# Side-chain swaps in a minibinder against MraZ

The target was the bacterial transcriptional regulator MraZ.

Target sequence: MDNPPLLWITVRSGPQIEKGRVAIPSKFRSKISGGAIITRGLDKCLFVFTKTDWEKLAGKLIELPLAQANSRAFVRLMLSGASDVKLDVQGRILVPDYLRKYAGVKKAVKVIGVYNRMEVWDEKNWEAYKSKTESASDEIAEKMADLGI

Starting binder sequence: QLSPREIVRRIAEQAADRAREIVAPYDAQQGNDDGDEEYTVQLAFYPDPNDPNVIVVHSKIYDSNGVAIASFDLEFDLQ

Folding the sequences together gives this model.
């Protein structure tokens, strides 16, 4: 008796954009209760920093040698896109339209904590990014095994 | 006309959207408001015996402990 073809996928019930706002998961809310800065992130996501961490980062970015085009572009993207945000009484923050367009956020979002920041992703973009990264890791591991590492 | 790979991708996307709709109220009822709970969805593909242009997908949703919590069906028109 032949079994049907099977496919396994994963899903999460994550926050959604509603009228430009996204509910921040409760585990992250205390970090930004004093306000936060949202801006453009790498890989078409958004970065969210506490004000203190933003000030530290911005100070370091001003000090970067700006001879390289990539450094200038990254600094311009982050600094020029920065917007002050704060939690409303329902635990949501406003994501400005220009940032939603930059990150391609449509409806479902993924909020992750990464070292000294949060990141806000369109959920489908996050799944695509994660899948691509996992494939590259497998390829690298195979090459390392071939070299006896 | 869509390639077989693109057909599977579209079905998986539609199933994921439907599964998210089903699990969101379930998560809320369980007190999980941050969306960190990861669910797995098994998609089983069957031809429609009465319409060769239709694929029927029987889907089962499992929580992170492997417990089946819901199921749903999709039909996908190849045209």
């Amino acid at each position: 008796m032949d079994n049907p073809p099977l496919l396994w996928i994963t899903v999460r019930s994550g926050p959604q954009i509603e009228k430009g706002r996204v509910a921040i998961p409760s585990k992250f809310r205390s970090k930004i209760s004093g306000g936060a800065i949202i801006t453009r992130g790498l890989d078409k996501c958004l970065f969210v920093f506490t004000k203190t961490d933003w000030e530290k980062l911005a100070g370091k970015l001003i000090e970067l040698p700006l001879a390289q085009a990539n450094s200038r572009a990254f600094v311009r993207l982050m600094l020029s896109g920065a917007s002050d945000v704060k939690l409303d009484v329902q635990g949501r923050i406003l994501v400005p339209d220009y940032l939603r367009k930059y990150a391609g956020v449509k409806k479902a979002v993924k909020v992750i904590g990464v070292y000294n920041r949060m990141e806000v992703w369109d959920e489908k973009n996050w799944e695509a990014y994660k899948s691509k990264t996992e494939s590259a890791s497998d390829e690298i591991a195979e090459k390392m095994a071939d070299l006896g590492i | 006309q869509l390639s077989p790979r693109e057909i599977v991708r579209r079905i998986a996307e539609q199933a994921a959207d439907r599964a998210r709709e089903i699990v969101a109220p379930y998560d809320a009822q369980q007190g999980n408001d941050d969306g960190d709970e990861e669910y797995t969805v098994q998609l089983a593909f069957y031809p429609d015996p009465n319409d060769p242009n239709v694929i029927v997908v029987h889907s089962k949703i499992y929580d992170s402990n492997g417990v089946a919590i819901a199921s749903f069906d999709l039909e996908f028109d190849l045209q």

All structures and binding outcomes described here were computed predictions, not measurements.

## D17E

D17, in the binder's first helix, only grazed target K124, and the swap lengthened it by a methylene group. The variant's predicted affinity was about the same as that of the parent, the best design so far, which here was the starting sequence.

E17 lay near the like-charged target E18, so the extra reach apparently found no useful partner. The swap was not kept.

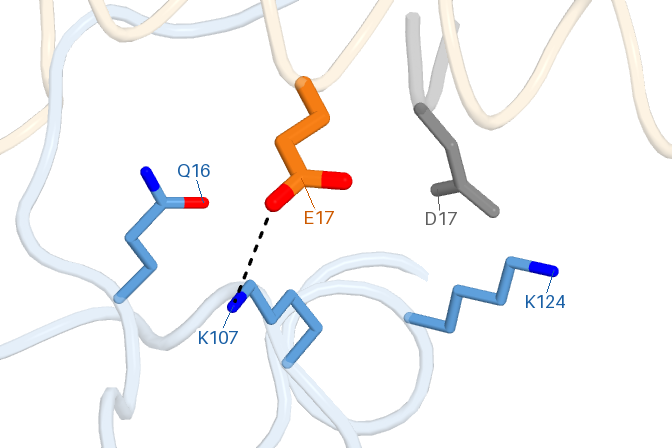
D17E near target Q16, K107 and K124, with the old side chain in gray, the new one in orange and target residues in blue. Dashes in these pictures mark polar contacts in a single prediction; the text goes by what most predictions agree on, which may be fewer bonds.

## Y39G

Y39, in the binder's first strand, was hydrogen-bonded to target V11, backbone to backbone. Replacing it with glycine amounted to a setback for predicted binding.

The variant could not be placed on the target with confidence, and tyrosine stayed. Glycine can make the same backbone bond, but its flexibility probably made the strand less willing to hold an extended shape.

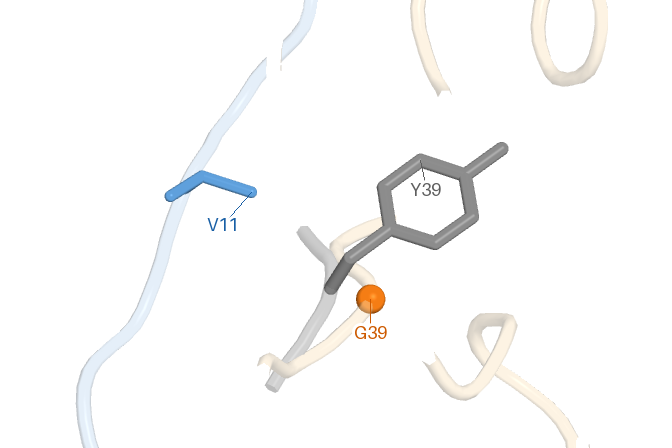
Y39G beside target V11, with the variant laid onto the parent's pose.

## D27L

D27, in the binder's first helix, rested against target S13 and formed a hydrogen bond with it. With leucine in its place, the design was a weaker predicted binder than the parent.

No reliable pose emerged, and the swap was dropped. Leucine's side chain cannot accept a hydrogen bond, so the starting arrangement may have depended on this polar contact.

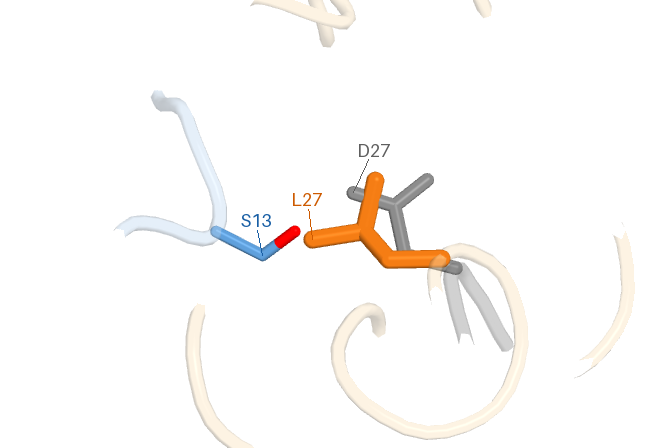
D27L overlaid on the parent's pose, next to target S13.

## R20Q

R20, in the binder's first helix, formed a salt bridge with target E123. With neutral glutamine there, modelled binding appeared essentially unaffected.

Q20 hydrogen-bonded to the backbone of target R12 and G14 and leaned on target Q16, while binder F45 gained contact with target P5. These contacts may have offset the lost ion pair. The parent was retained.

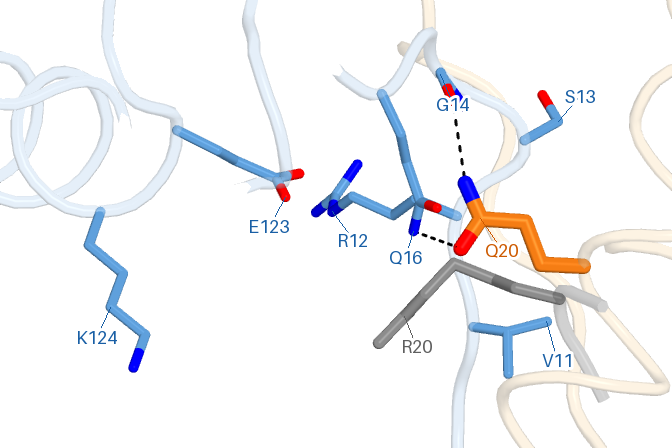
R20Q among target R12, S13, G14, Q16 and E123.

## D17L

This design replaced binder D17, the helix residue that brushed target K124, with leucine. It was predicted to bind about as strongly as the parent.

L17 lay against target K107. Since neither a longer acid nor a hydrophobic group made much difference, the position was probably peripheral in this pose. Aspartate stayed.

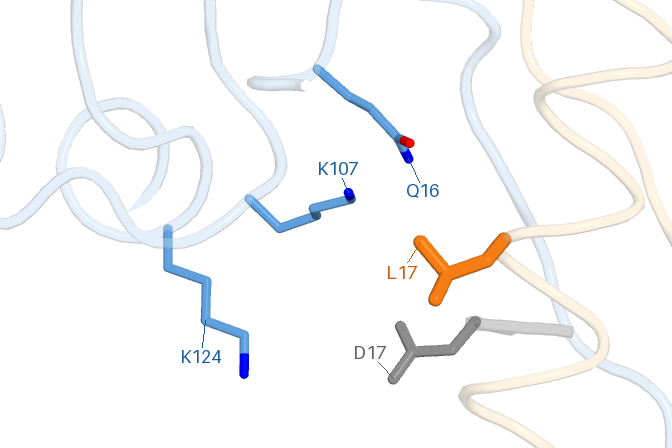
D17L with target Q16, K107 and K124.

## Y39K

Binder Y39, paired through its backbone with target V11, was changed to lysine. The change was neutral for computed binding.

K39 preserved the backbone bond and lay against V11, and binder E38 gained a hydrogen bond to target T10. Set beside the glycine result, this suggested that the position needed a side chain compatible with a strand, though not necessarily a ring. The swap was not adopted.

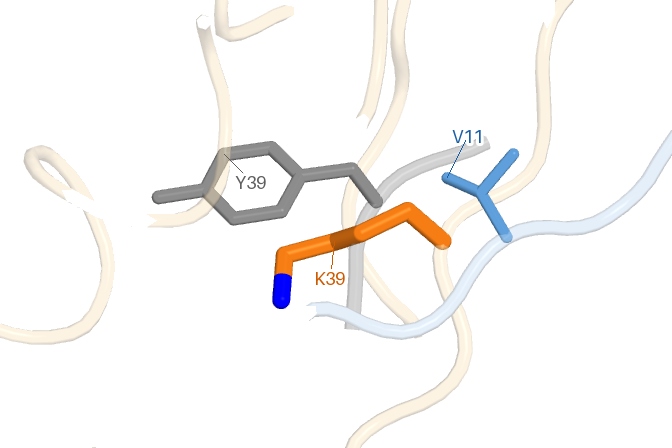
Y39K alongside target V11.

## V41F

V41, in the binder's first strand, paired with the backbone of target I9 and nestled against target I9 and V11. With phenylalanine substituted, the predicted affinity was lower than the parent's.

The variant had no dependable pose, and valine was kept. A small, branched side chain suits a tight space between paired strands, and the ring was probably too bulky for it.

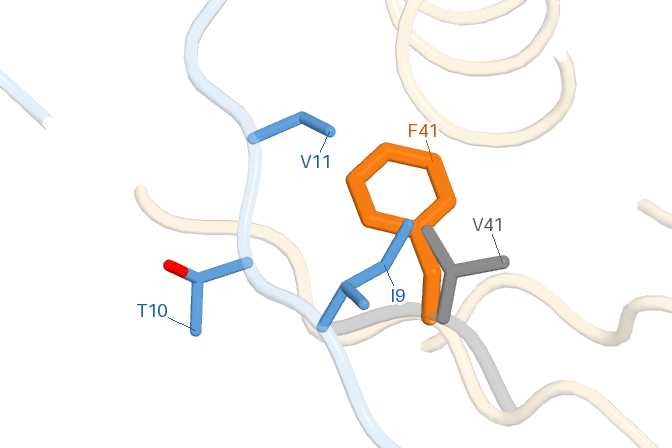
V41F laid onto the parent's pose, with target I9, T10 and V11.

## D33S

D33, in a binder loop, made a hydrogen bond to target S26 and a salt bridge with target R29. Shortening it to serine came out as a neutral change in the predictions.

S33 held no persistent contact with the target. The original bonds were probably worth little, as is common where a mobile loop competes with water for its partners. The parent stood.

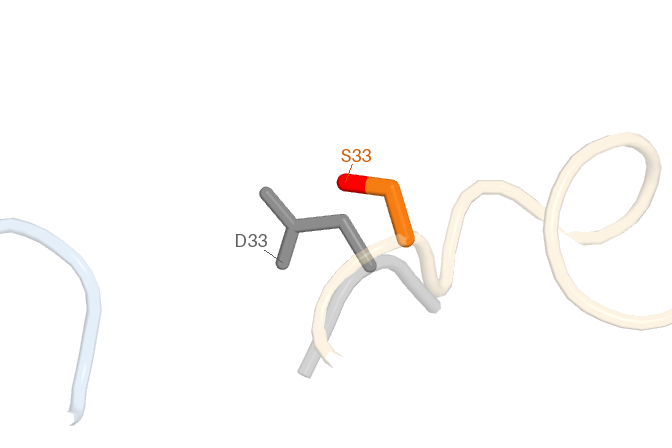
D33S with the old binder laid onto the new pose and no target residue close enough to draw.

## T40K

T40, in the binder's first strand, lay against target W8. The design bearing lysine there was comparable to the parent in predicted binding.

K40 still touched W8, plausibly through the hydrocarbon part of its side chain. The salt bridge from binder D33 to target R29 disappeared, again suggesting that it was dispensable. The swap was not carried forward.

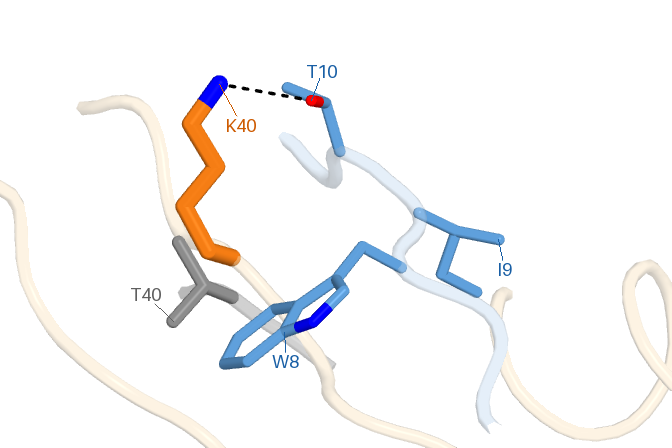
T40K beside target W8, I9 and T10.

## A24K

A24, in the binder's first helix, made only glancing contact with target S13. In the presence of A24K, computed binding appeared unchanged.

Even the long lysine merely skimmed target S13 and Q16, so it apparently had no partner within easy reach. Alanine remained.

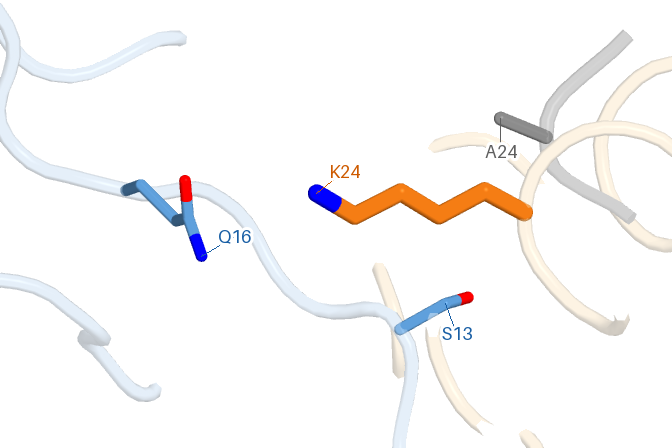
A24K near target S13 and Q16.

## F45Y

F45, in the binder's first strand, shared a backbone hydrogen bond with target P5 and rested on target L7. The tyrosine variant, larger by only a hydroxyl group, was predicted to bind less strongly than the parent.

Its position on the target was uncertain, so no contacts explained the loss. One possibility was that the hydroxyl was poorly accommodated in nonpolar surroundings. Phenylalanine was retained.

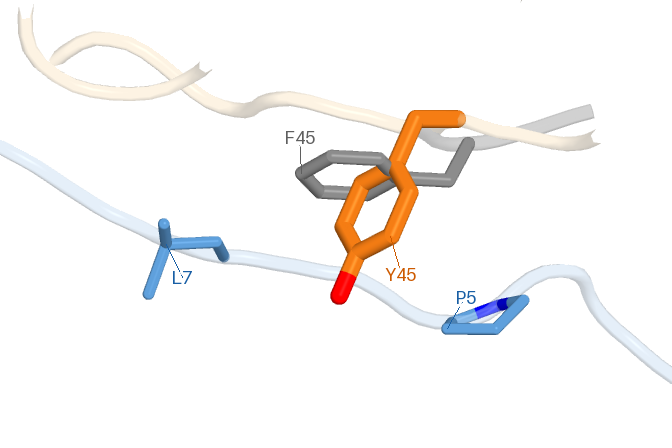
F45Y superimposed on the parent's pose, with target P5 and L7.

## E37I

E37, at the start of the binder's first strand, lightly touched target V11, R12 and S13. Changing it to isoleucine greatly helped predicted binding, and this design became the parent.

I37 formed a backbone hydrogen bond with the backbone of target S13, and the binder shifted on the target. Binder R5 now met target Y115 and A145 and bonded to the backbone of target G148. In exchange, binder A19 left target V11, binder V23 left target S13, and binder D27 lost its hydrogen bond to S13.

Isoleucine branches at its β carbon and favors extended conformations. It probably firmed up the end of the strand for pairing, although that effect could not be separated from the accompanying change of pose.

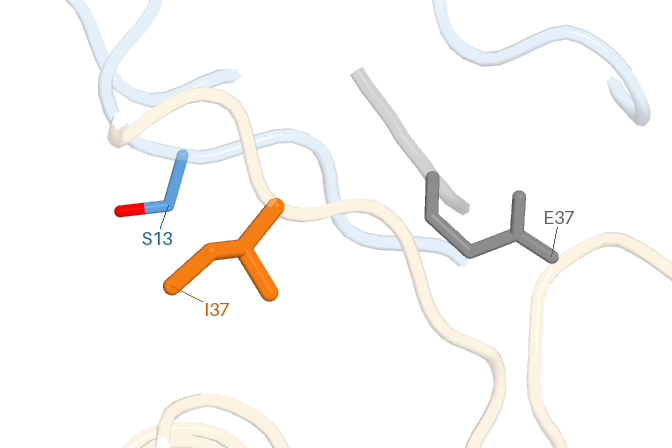
E37I at target S13, with the old binder laid onto the new pose.

## E13F

In the shifted pose, E13 of the binder's first helix touched target W126 and lay close to the like-charged target E119. With phenylalanine there, the predicted affinity was higher than the parent's.

F13 settled against target I112, W126 and Y129. The swap likely both relieved charge repulsion and gave a hydrophobic, aromatic patch a matching partner. Binder R5 also gained a hydrogen bond from its backbone to target Y115, while binder R20 came near the similarly charged target K110. E37I/E13F became the parent.

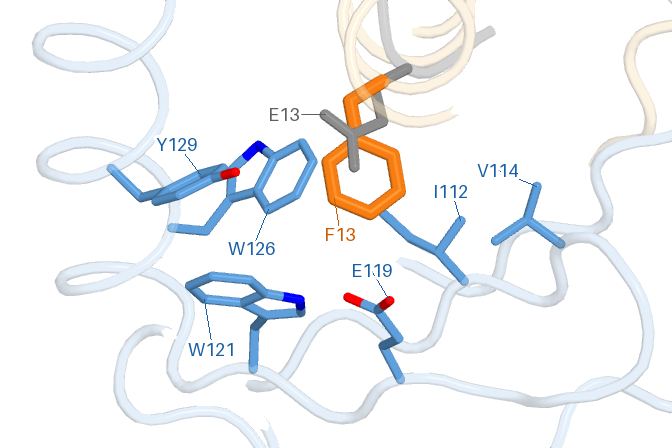
E13F among target I112, E119, W126 and Y129.

## R9W

R9, in the binder's first helix, formed a salt bridge with target E119 and a hydrogen bond to target Y129, although it also lay near the positive target R117. Exchanging it for tryptophan was a setback for modelled binding.

W9 lay against target V114 and R117, but the polar bonds were gone, and binder R5 and V8 lost their contacts with target Y115. The ring's new contacts apparently did not repay these losses. Arginine stayed.

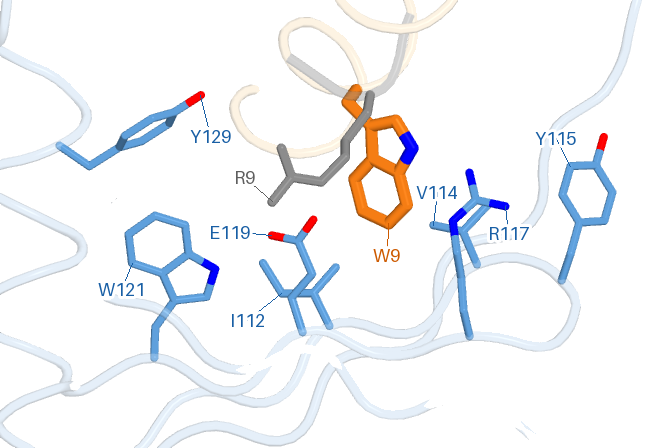
R9W with target V114, Y115, R117, E119 and Y129.

## Q79N

Q79, the binder's last residue, had no lasting contact with the target. The design ending in asparagine roughly matched the parent in predicted binding.

N79 was equally unengaged, as might be expected of a conservative swap at a free chain end. It was not kept.

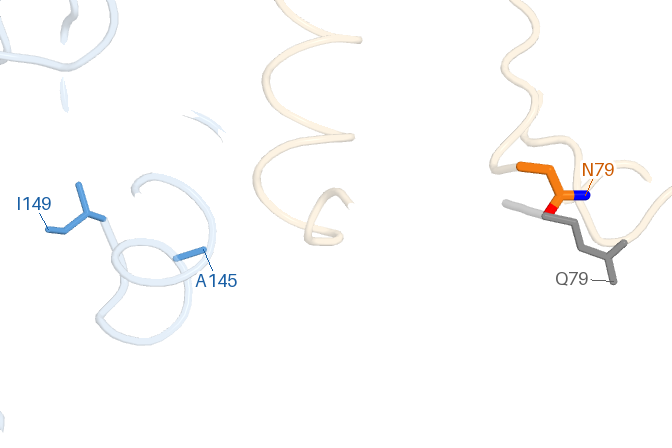
Q79N with target A145 and I149.

## I37N

Binder I37, whose backbone paired with that of target S13, was replaced by asparagine. With this swap, predicted binding appeared sharply diminished.

No trustworthy pose was found, and isoleucine was retained. Asparagine is more at home in turns than in strands. The predicted order at this position, isoleucine above both glutamate and asparagine, fitted the idea that strand preference mattered, though hydrophobicity may also have contributed.

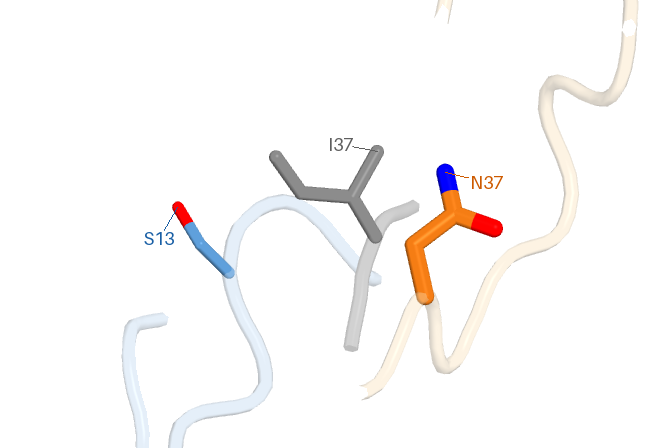
I37N laid onto the parent's pose beside target S13.

## E38A

E38, in the binder's first strand, formed a salt bridge with target R12, lay against target R12 and P25, and hydrogen-bonded to both the side chain and backbone of target S26. The alanine variant was predicted to bind far less strongly than the parent.

It could not be positioned reliably and was set aside. A methyl group can supply neither the charge nor the hydrogen bonds, so the swap probably removed a polar anchor.

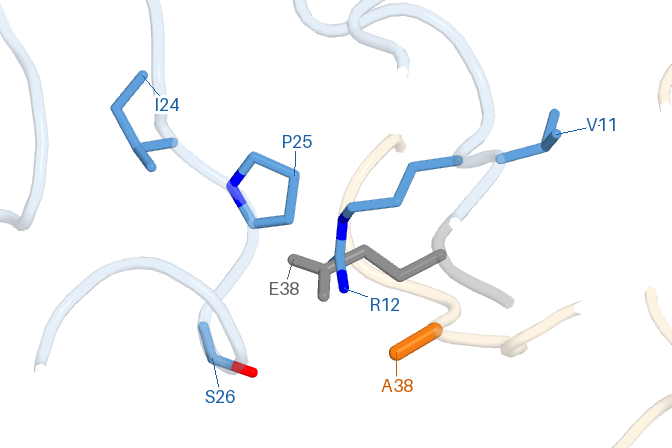
E38A among target V11, R12, I24, P25 and S26.

## D36E

D36, in the loop just before the binder's first strand, formed a salt bridge with target R12 and touched target P15. Lengthening it to glutamate hurt computed binding.

E36 kept the salt bridge but lost P15, and binder F45 lost contact with target L7. New bonds appeared from binder R9 to target D43 and from binder T40 to target T10, but evidently did not compensate. With charge unchanged, the likely cause was a poorer fit of the longer side chain. Aspartate stayed.

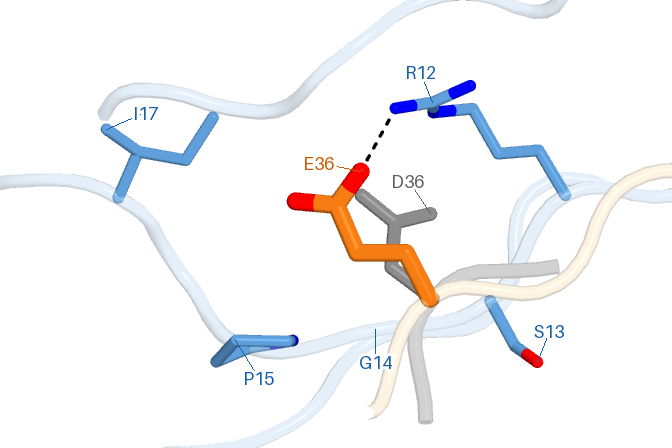
D36E near target R12, S13, G14, P15 and I17.

## E38F

Binder E38, the strand residue engaged with target R12, P25 and S26, was changed to phenylalanine. The variant's predicted affinity was far below the parent's.

The modelling gave no convincing pose, and the swap was rejected. Small and large nonpolar residues had both fared badly here, which suggested that the site depended on the carboxylate's charge and hydrogen bonds more than on filled space.

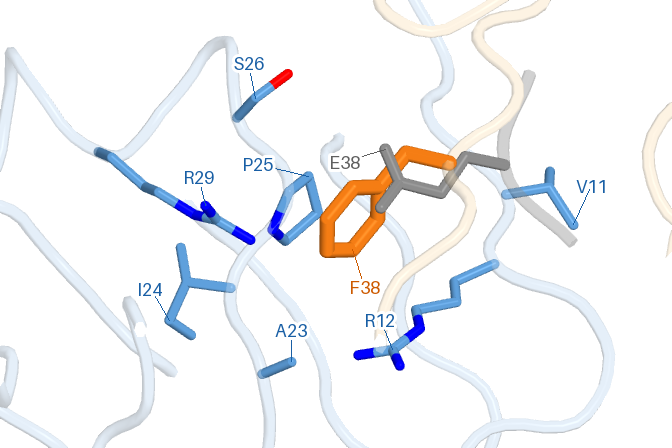
E38F with target R12, P25, S26 and R29.

## The final design

The best design overall was E37I/E13F. It was predicted to bind far better than the starting sequence, and its interface was modelled with confidence.

Final binder sequence: QLSPREIVRRIAFQAADRAREIVAPYDAQQGNDDGDIEYTVQLAFYPDPNDPNVIVVHSKIYDSNGVAIASFDLEFDLQ

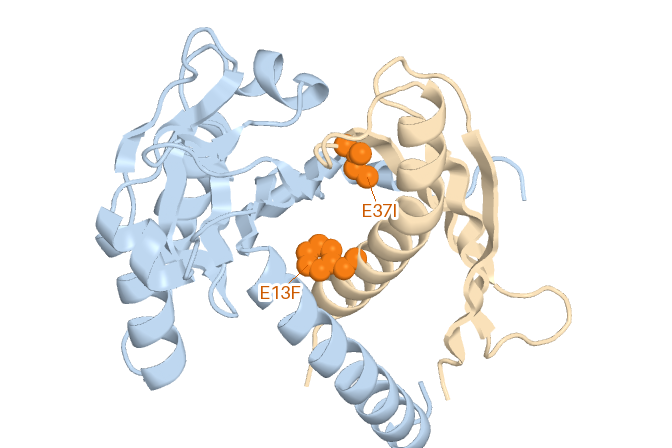
The whole final complex, with the target in pale blue, the binder in pale orange and the side chains changed by E37I/E13F as orange spheres.

## What MraZ wanted from a binder

The predictions favored a binder strand paired with the target's N-terminal strand, with binder I37, Y39, V41 and L43 bonded through their backbones to target S13, V11, I9 and L7, respectively. Binder position 37 did best with strand-forming isoleucine, and position 39 accepted tyrosine or lysine. Compact valine was preferred at 41, and phenylalanine at 45.

Near target R12, the predictions favored acids on the binder: glutamate at 38, which also reached target S26, and the shorter aspartate at 36. On the binder's helix, they favored an aromatic ring at 13, against target I112, W126 and Y129, together with arginine at 9 to engage target E119 and Y129.

The binder swaps they disfavored were glycine at 39 or asparagine at 37, added bulk at 41, a hydroxyl at 45, nonpolar residues at 38, a longer acid at 36 and tryptophan at 9. Leucine at 27 was also unfavorable in the starting pose. The swaps tried at binder positions 17, 20, 24, 33, 40 and 79 made little predicted difference, but all except the last preceded the shift in pose. Binder D17, for example, ended up bonded to target K110, W126 and K130, so its earlier tolerance could not be assumed to hold in the final design.